# Side-chain replacements at a nanobody interface

The target was a ribosomal protein/NADH dehydrogenase domain-containing protein from Malassezia.

Target sequence: MSSVLSKAFPAVVKEIRLHLSPTGTGSAGARKFLETNYKTIKQNNPNLPFLVREAEKTPARLIMRMERGAERDVDINALEPRAIEKKIAELLK

Starting nanobody (VHH), numbered sequentially along the chain: QVQLQESGGGLVQAGGSLRLSCAASGSTSRVNGMGWYRQAPGKQREFVAISMLGFGLHAGSVKGRFTISRDNAKNTVYLQMNSLEPEDTAVYYCNVQPLMKEYWGQGTQVTVSA

Backbone model:
């Protein structure tokens, strides 16, 4: 079974930003998602900025910037890593 | 607004070791991710390693040979490169992400001779 993360993202995706808390329980899944998947994402997308922002009390949120400045975002707070992967797949359509 | 000082590159024989360092200065904000990429002649830039959120991650091609580490007090990231192979020859770039921006170092050459 292949994951959306096992291939390069479509070329229309120009940047991914992930906001989370370093300690908050709502970001535990996002932290685990990064620990498990960040290297695969970067290996498959070496030139795609994948920016991670940690700040106290920040709810977990993922933002994709597409061509021409369009952005799509999704609340990933309290989601487990597999659910986050599914949200990414949905943003990619 | 952020300055990066890279050091530690050079020429080394296969099997040897090098330690790269990159110190970030300027902004007073904490730097979230600090890492290394490399680009060999004629190839795309590739991810090597990053330190973030209390853990270090390495590309599969360098796992077990390279170790990333970080001194948050000095805003400095290190890449210990052991068991170097000629295929590791590349310009290595420091990458840091303060305040949701990316900053890149000027690059340091690593050359591994057979």
């Amino acid at each position: 079974m292949s994951s959306v993360l096992s291939k390069a993202f479509p070329a229309v995706v120009k940047e991914i930003r992930l906001h989370l808390s370093p300690t908050g329980t709502g970001s535990a899944g996002a932290r685990k998602f990064l620990e498990t998947n960040y290297k695969t994402i970067k290996q498959n997308n070496p030139n795609l900025p994948f920016l991670v922002r940690e700040a106290e009390k920040t709810p977990a949120r993922l933002i994709m910037r597409m061509e021409r400045g369009a952005e799509r975002d999704v609340d990933i707070n309290a989601l487990e890593p597999r659910a986050i992967e599914k949200k990414i797949a949905e943003l990619l359509k | 607004q952020v300055q990066l000082q890279e050091s530690g590159g050079g020429l080394v024989q296969a099997g040897g070791s090098l330690r790269l360092s990159c110190a970030a200065s300027g902004s007073t904000s904490r730097v979230n991710g600090m890492g290394w990429y490399r680009q060999a002649p004629g190839k795309q830039r590739e991810f090597v390693a990053i330190s973030m959120l209390g853990f270090g991650l390495h590309a599969g091609s360098v796992k077990g040979r390279f170790t990333i580490s970080r001194d948050n007090a000095k805003n400095t990231v290190y890449l210990q490169m052991n068991s170097l192979e000629p295929e590791d020859t590349a310009v290595y770039y420091c990458n840091v992400q303060p305040l949701m921006k990316e900053y890149w170092g000027q690059g340091t050459q690593v050359t591994v001779s057979a």

All structures and binding outcomes here are predictions drawn from modeled interfaces, not measurements.

## CDR3 and CDR2 against the target's strands and helix

Relative to the starting design, Q97F in CDR3 was predicted to strongly disfavor complex formation. The binder's Q97 had hydrogen-bonded to the backbone of target F50 and V52 and rested against target L51. With phenylalanine, the complex could not be modeled reliably. The ring cannot make those hydrogen bonds, so it probably removed an anchor on this strand.

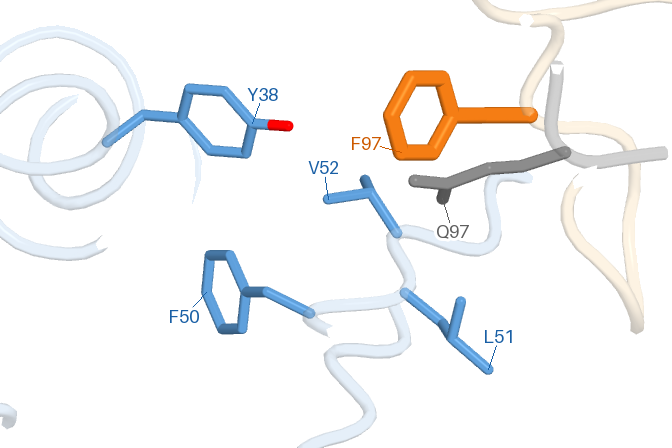
Q97F is shown with target Y38, F50, L51 and V52, with the old side chain in gray, the new one in orange and target residues in blue. In every panel, a dashed line is a polar contact in that particular model; the description keeps to bonds found in a majority of the models.

Calculations indicated that H58Y in CDR2 was neutral toward complex formation, and it was not kept. Either ring only grazed target K39. The binder's K63 no longer lay near that like-charged lysine, but this brought no evident benefit.

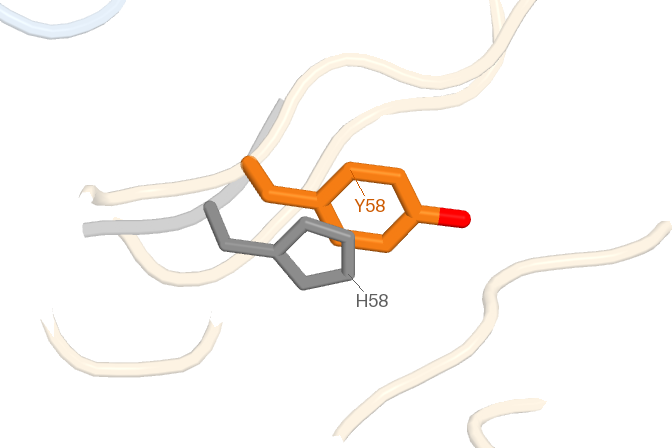
H58Y is shown, with no target residue near enough to draw.

As a result of M52E in CDR2, predicted affinity fell sharply. The binder's methionine had lain against target Y38 and V52, whereas the glutamate variant had no dependable placement on the target. Burying a charge against these aromatic and aliphatic side chains was probably too costly.

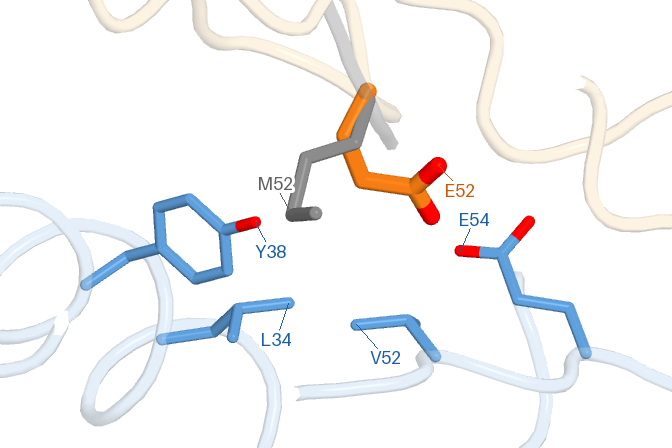
M52E is shown with target L34, Y38, V52 and E54.

L53I in CDR2 seemed to leave modeled affinity intact. Isoleucine preserved the packing against target E54 and added a hydrogen bond to it through the binder's backbone. The binder's N32 and G54 also gained hydrogen bonds to E54, while N32 shifted its packing to target R53. The rearrangement gave no net advantage, and the starting design remained the parent.

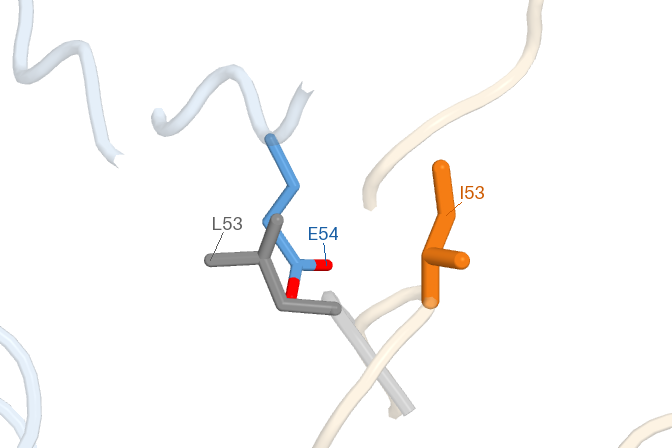
L53I is shown with target E54, with the old binder laid onto the new pose.

Relative to the parent, L99N in CDR3 was predicted to favor complex formation, and it was carried forward. Neither side chain touched the target consistently, so direct contacts did not explain the gain.

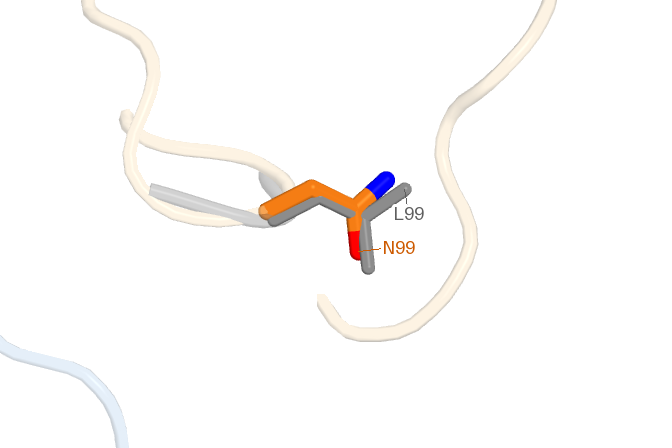
L99N is shown, with no target residue close enough to include.

## CDR2 beside target E54 and E35

Calculations indicated that L53R disfavored complex formation, and it was dropped. In this parent, the binder's leucine lay against target L20 and E54. Arginine made a backbone hydrogen bond to E54 but lost both packing contacts and formed no salt bridge. Elsewhere, neighboring CDR2 residues gained contacts, while the binder's N32 and Y37 lost hydrogen bonds to target V52 and K42, respectively. The new interactions apparently did not make up for the losses.

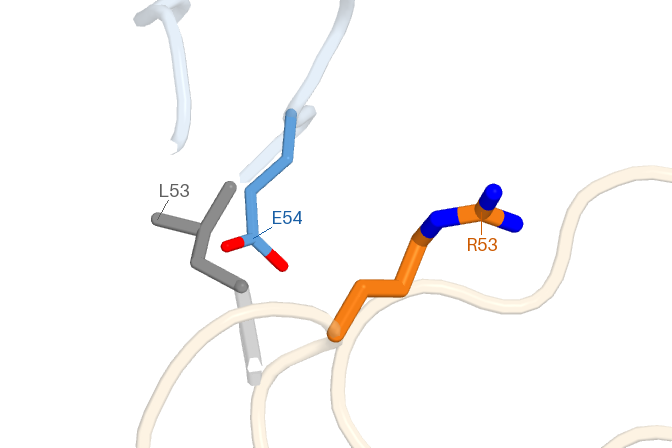
L53R is shown with target E54, with the old binder superimposed on the new pose.

With F55R in CDR2, predicted affinity held, and the parent was retained. The binder's phenylalanine had leaned on target L34 and E35 in the helix, whereas arginine formed a salt bridge with E35. The charge pair seemed to compensate for the lost packing without improving on it.

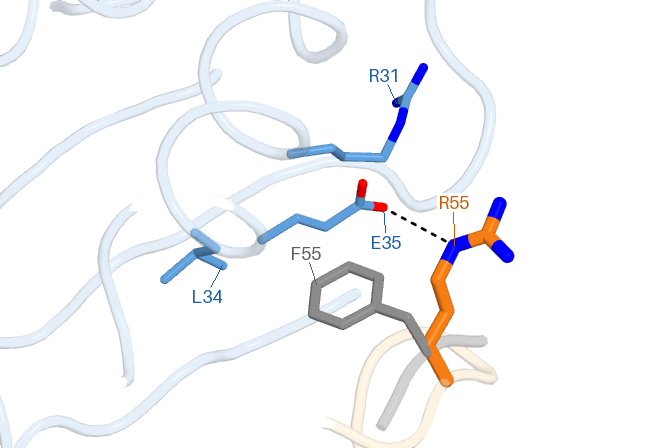
F55R is shown with target R31, L34 and E35.

## The target's basic patch and helix face

M100D in CDR3 seemed to enhance modeled affinity, and it joined L99N in the parent. Methionine had lain across target R17, H19, L51 and R53. Aspartate gave up L51 but stayed against the others, forming salt bridges with both arginines and a hydrogen bond to H19. A carboxylate complements this basic strand surface, which probably explained the gain despite a lost hydrogen bond between the binder's N32 and the backbone of target V52.

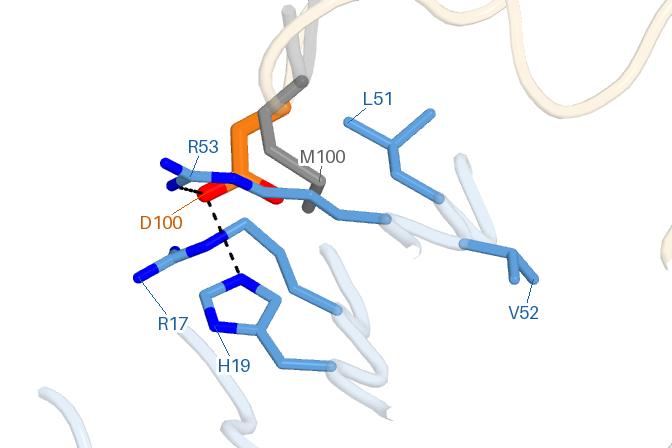
M100D is shown with target R17, H19, L51, V52 and R53.

Relative to that parent, L57I in CDR2 was predicted to favor complex formation, and it was kept. Leucine had contacted target E35 and Y38, while isoleucine retained only Y38, and the binder's F55 lost its contact with target L34. The branch nearer the backbone may have suited the local shape, but the contacts did not account for the improvement.

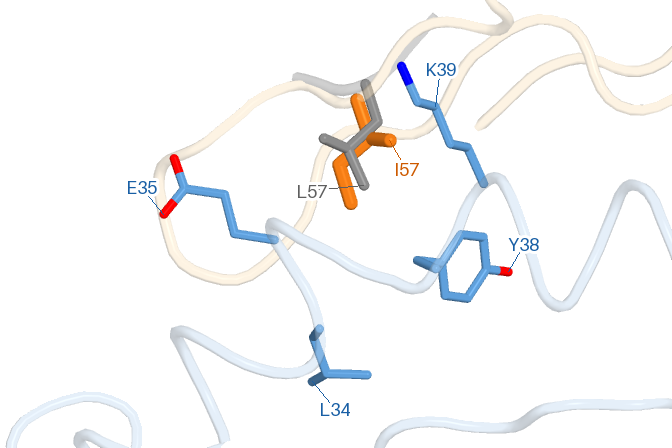
L57I is shown with target L34, E35, Y38 and K39.

Calculations indicated that K101R in CDR3 had no clear effect on complex formation, so the parent stood. Both side chains only brushed target L51, and exchanging one positive residue for another at so marginal a contact presumably changed little.

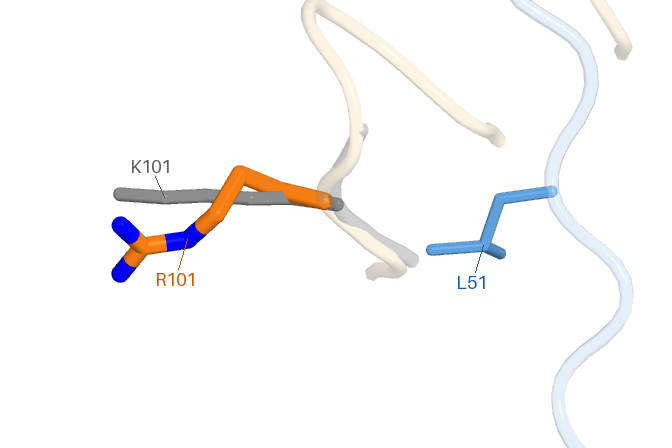
K101R is shown with target L51.

As a result of H58Y in CDR2 together with P98Y in CDR3, predicted affinity increased, and both replacements entered the parent. Binder position 58 still only grazed target K39, and position 98 had no lasting target contact before or after. Elsewhere, the binder's N99 gained a hydrogen bond to target R53, its N32 stopped packing against target E54, and its K63 no longer lay near target K39. An adjustment of CDR3 may have helped. However, H58Y had been neutral in an earlier parent and P98Y was not tested alone, so the gain could be assigned only to the pair.

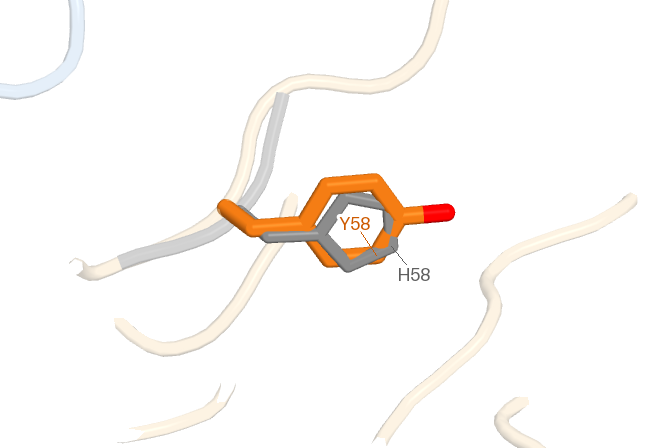
H58Y is shown, with no target residue within drawing range.

D100Y seemed to diminish modeled affinity, and it was not adopted. Tyrosine lay against target R17, L51 and R53, but the salt bridges to the arginines and the hydrogen bond to target H19 disappeared. The binder's I57 also lost contact with target K39, which its K63 again approached. A larger neutral side chain apparently could not substitute for the negative charge.

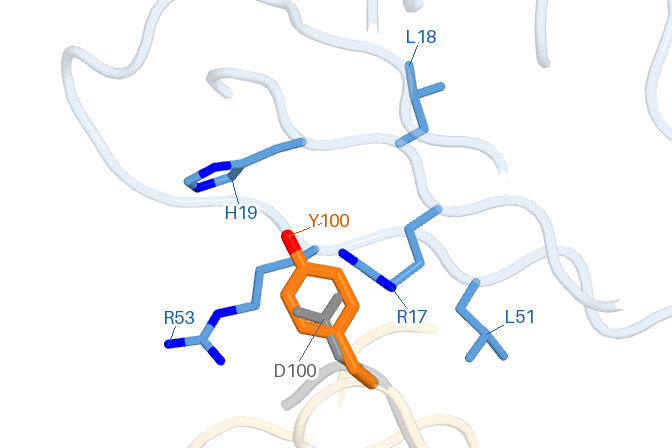
D100Y is shown with target R17, L18, H19, L51 and R53.

Relative to the parent, R30H in CDR1 combined with D100L was predicted to disfavor complex formation, and neither was kept. The binder's R30 had only skimmed target E54 and A55, and histidine skimmed E54 alone. Leucine touched target R17 and R53 without aspartate's salt bridges or its hydrogen bond to target H19, and the binder's N99 lost its hydrogen bond to R53. Removal of the carboxylate was a plausible cause, in line with D100Y, although this trial did not separate the two replacements.

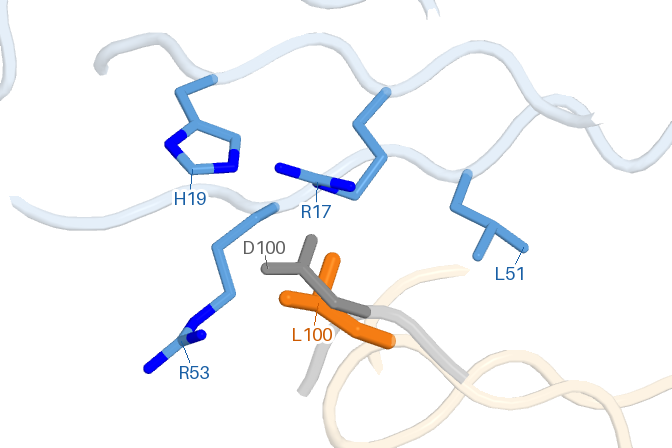
D100L is shown with target R17, H19, L51 and R53.

## The CDR1 edge and neighboring CDR2

Calculations indicated that R30E was neutral toward complex formation, leaving the parent unchanged. Arginine's faint contacts with target E54 and A55 gave way to no persistent contact, and the binder's K63 again lay near target K39. Tolerance of a charge reversal suggested that binder position 30 contributed little.

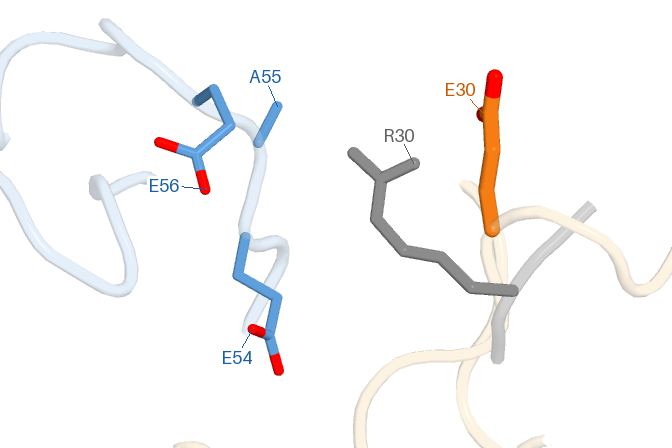
R30E is shown with target E54, A55 and E56.

With F55M, predicted affinity held, and the replacement was not carried forward. Methionine rested against target E35 as phenylalanine had. The binder's E102 gained a contact with target P49, while its I57 lost one with target K39. Together with F55R, this suggested that the position did not require an aromatic ring.

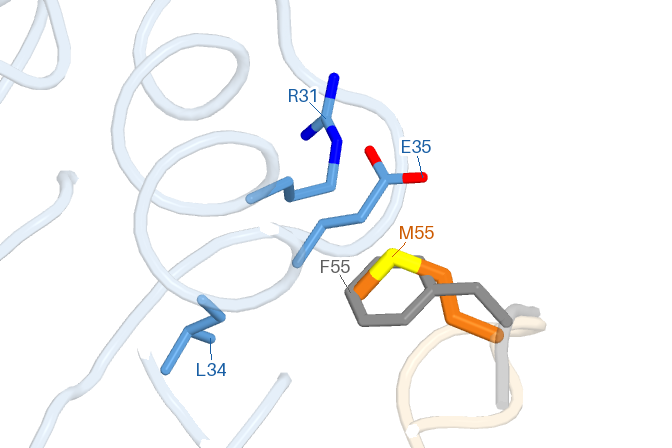
F55M is shown with target R31, L34 and E35.

L53I, tried again in the current parent, seemed to diminish modeled affinity and was dropped. Leucine now nestled against target L20, P22, R31 and E54. Isoleucine kept the others but exchanged E54 for target V52, and the binder's I57 lost contact with target K39. Packing against E54 may have mattered, since it survived in the neutral L53I trial but was lost both here and with L53R. A replacement tolerated in one parent could thus be unfavorable in another.

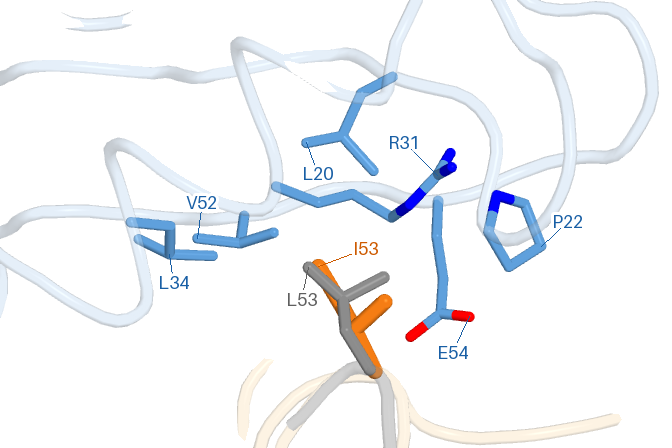
L53I is shown with target L20, P22, R31, L34, V52 and E54.

## The interface as a whole

The best design carried L57I, H58Y, P98Y, L99N and M100D. It was predicted to bind far better than the starting nanobody, and its interface was modeled with confidence.

Final sequence: QVQLQESGGGLVQAGGSLRLSCAASGSTSRVNGMGWYRQAPGKQREFVAISMLGFGIYAGSVKGRFTISRDNAKNTVYLQMNSLEPEDTAVYYCNVQYNDKEYWGQGTQVTVSA

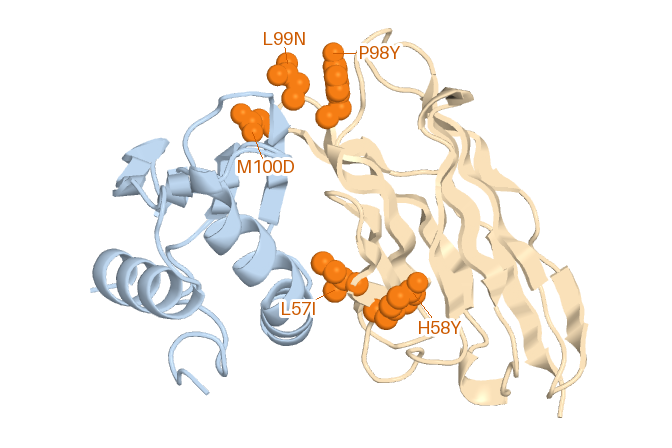
The final complex is shown with the target in pale blue, the binder in pale orange and the side chains that differ from the start as orange spheres.

In CDR3, the predictions favored polar side chains matched to the target's strands. These were glutamine at binder position 97, hydrogen-bonding to the backbone of target F50 and V52, and aspartate at 100, facing target R17, H19 and R53. Asparagine was preferred to leucine at 99, and it reached target R53 once the tyrosines at binder positions 58 and 98 were present.

In CDR2, the predictions favored nonpolar side chains of particular shapes: methionine at 52 against target L34, Y38 and V52, leucine at 53 against target L20, P22, R31 and E54, and isoleucine at 57 against target Y38 and K39. The binder's Y37, F47 and I50 also covered the helix around target Y38 and K42, but were not varied. Binder positions 30, 55 and 101 tolerated the single replacements tried without benefiting from them.

The changes the predictions argued against were a bulky nonpolar ring at binder position 97, an acidic residue at 52, arginine or isoleucine in place of a well-packed leucine at 53, and loss of the negative charge at 100.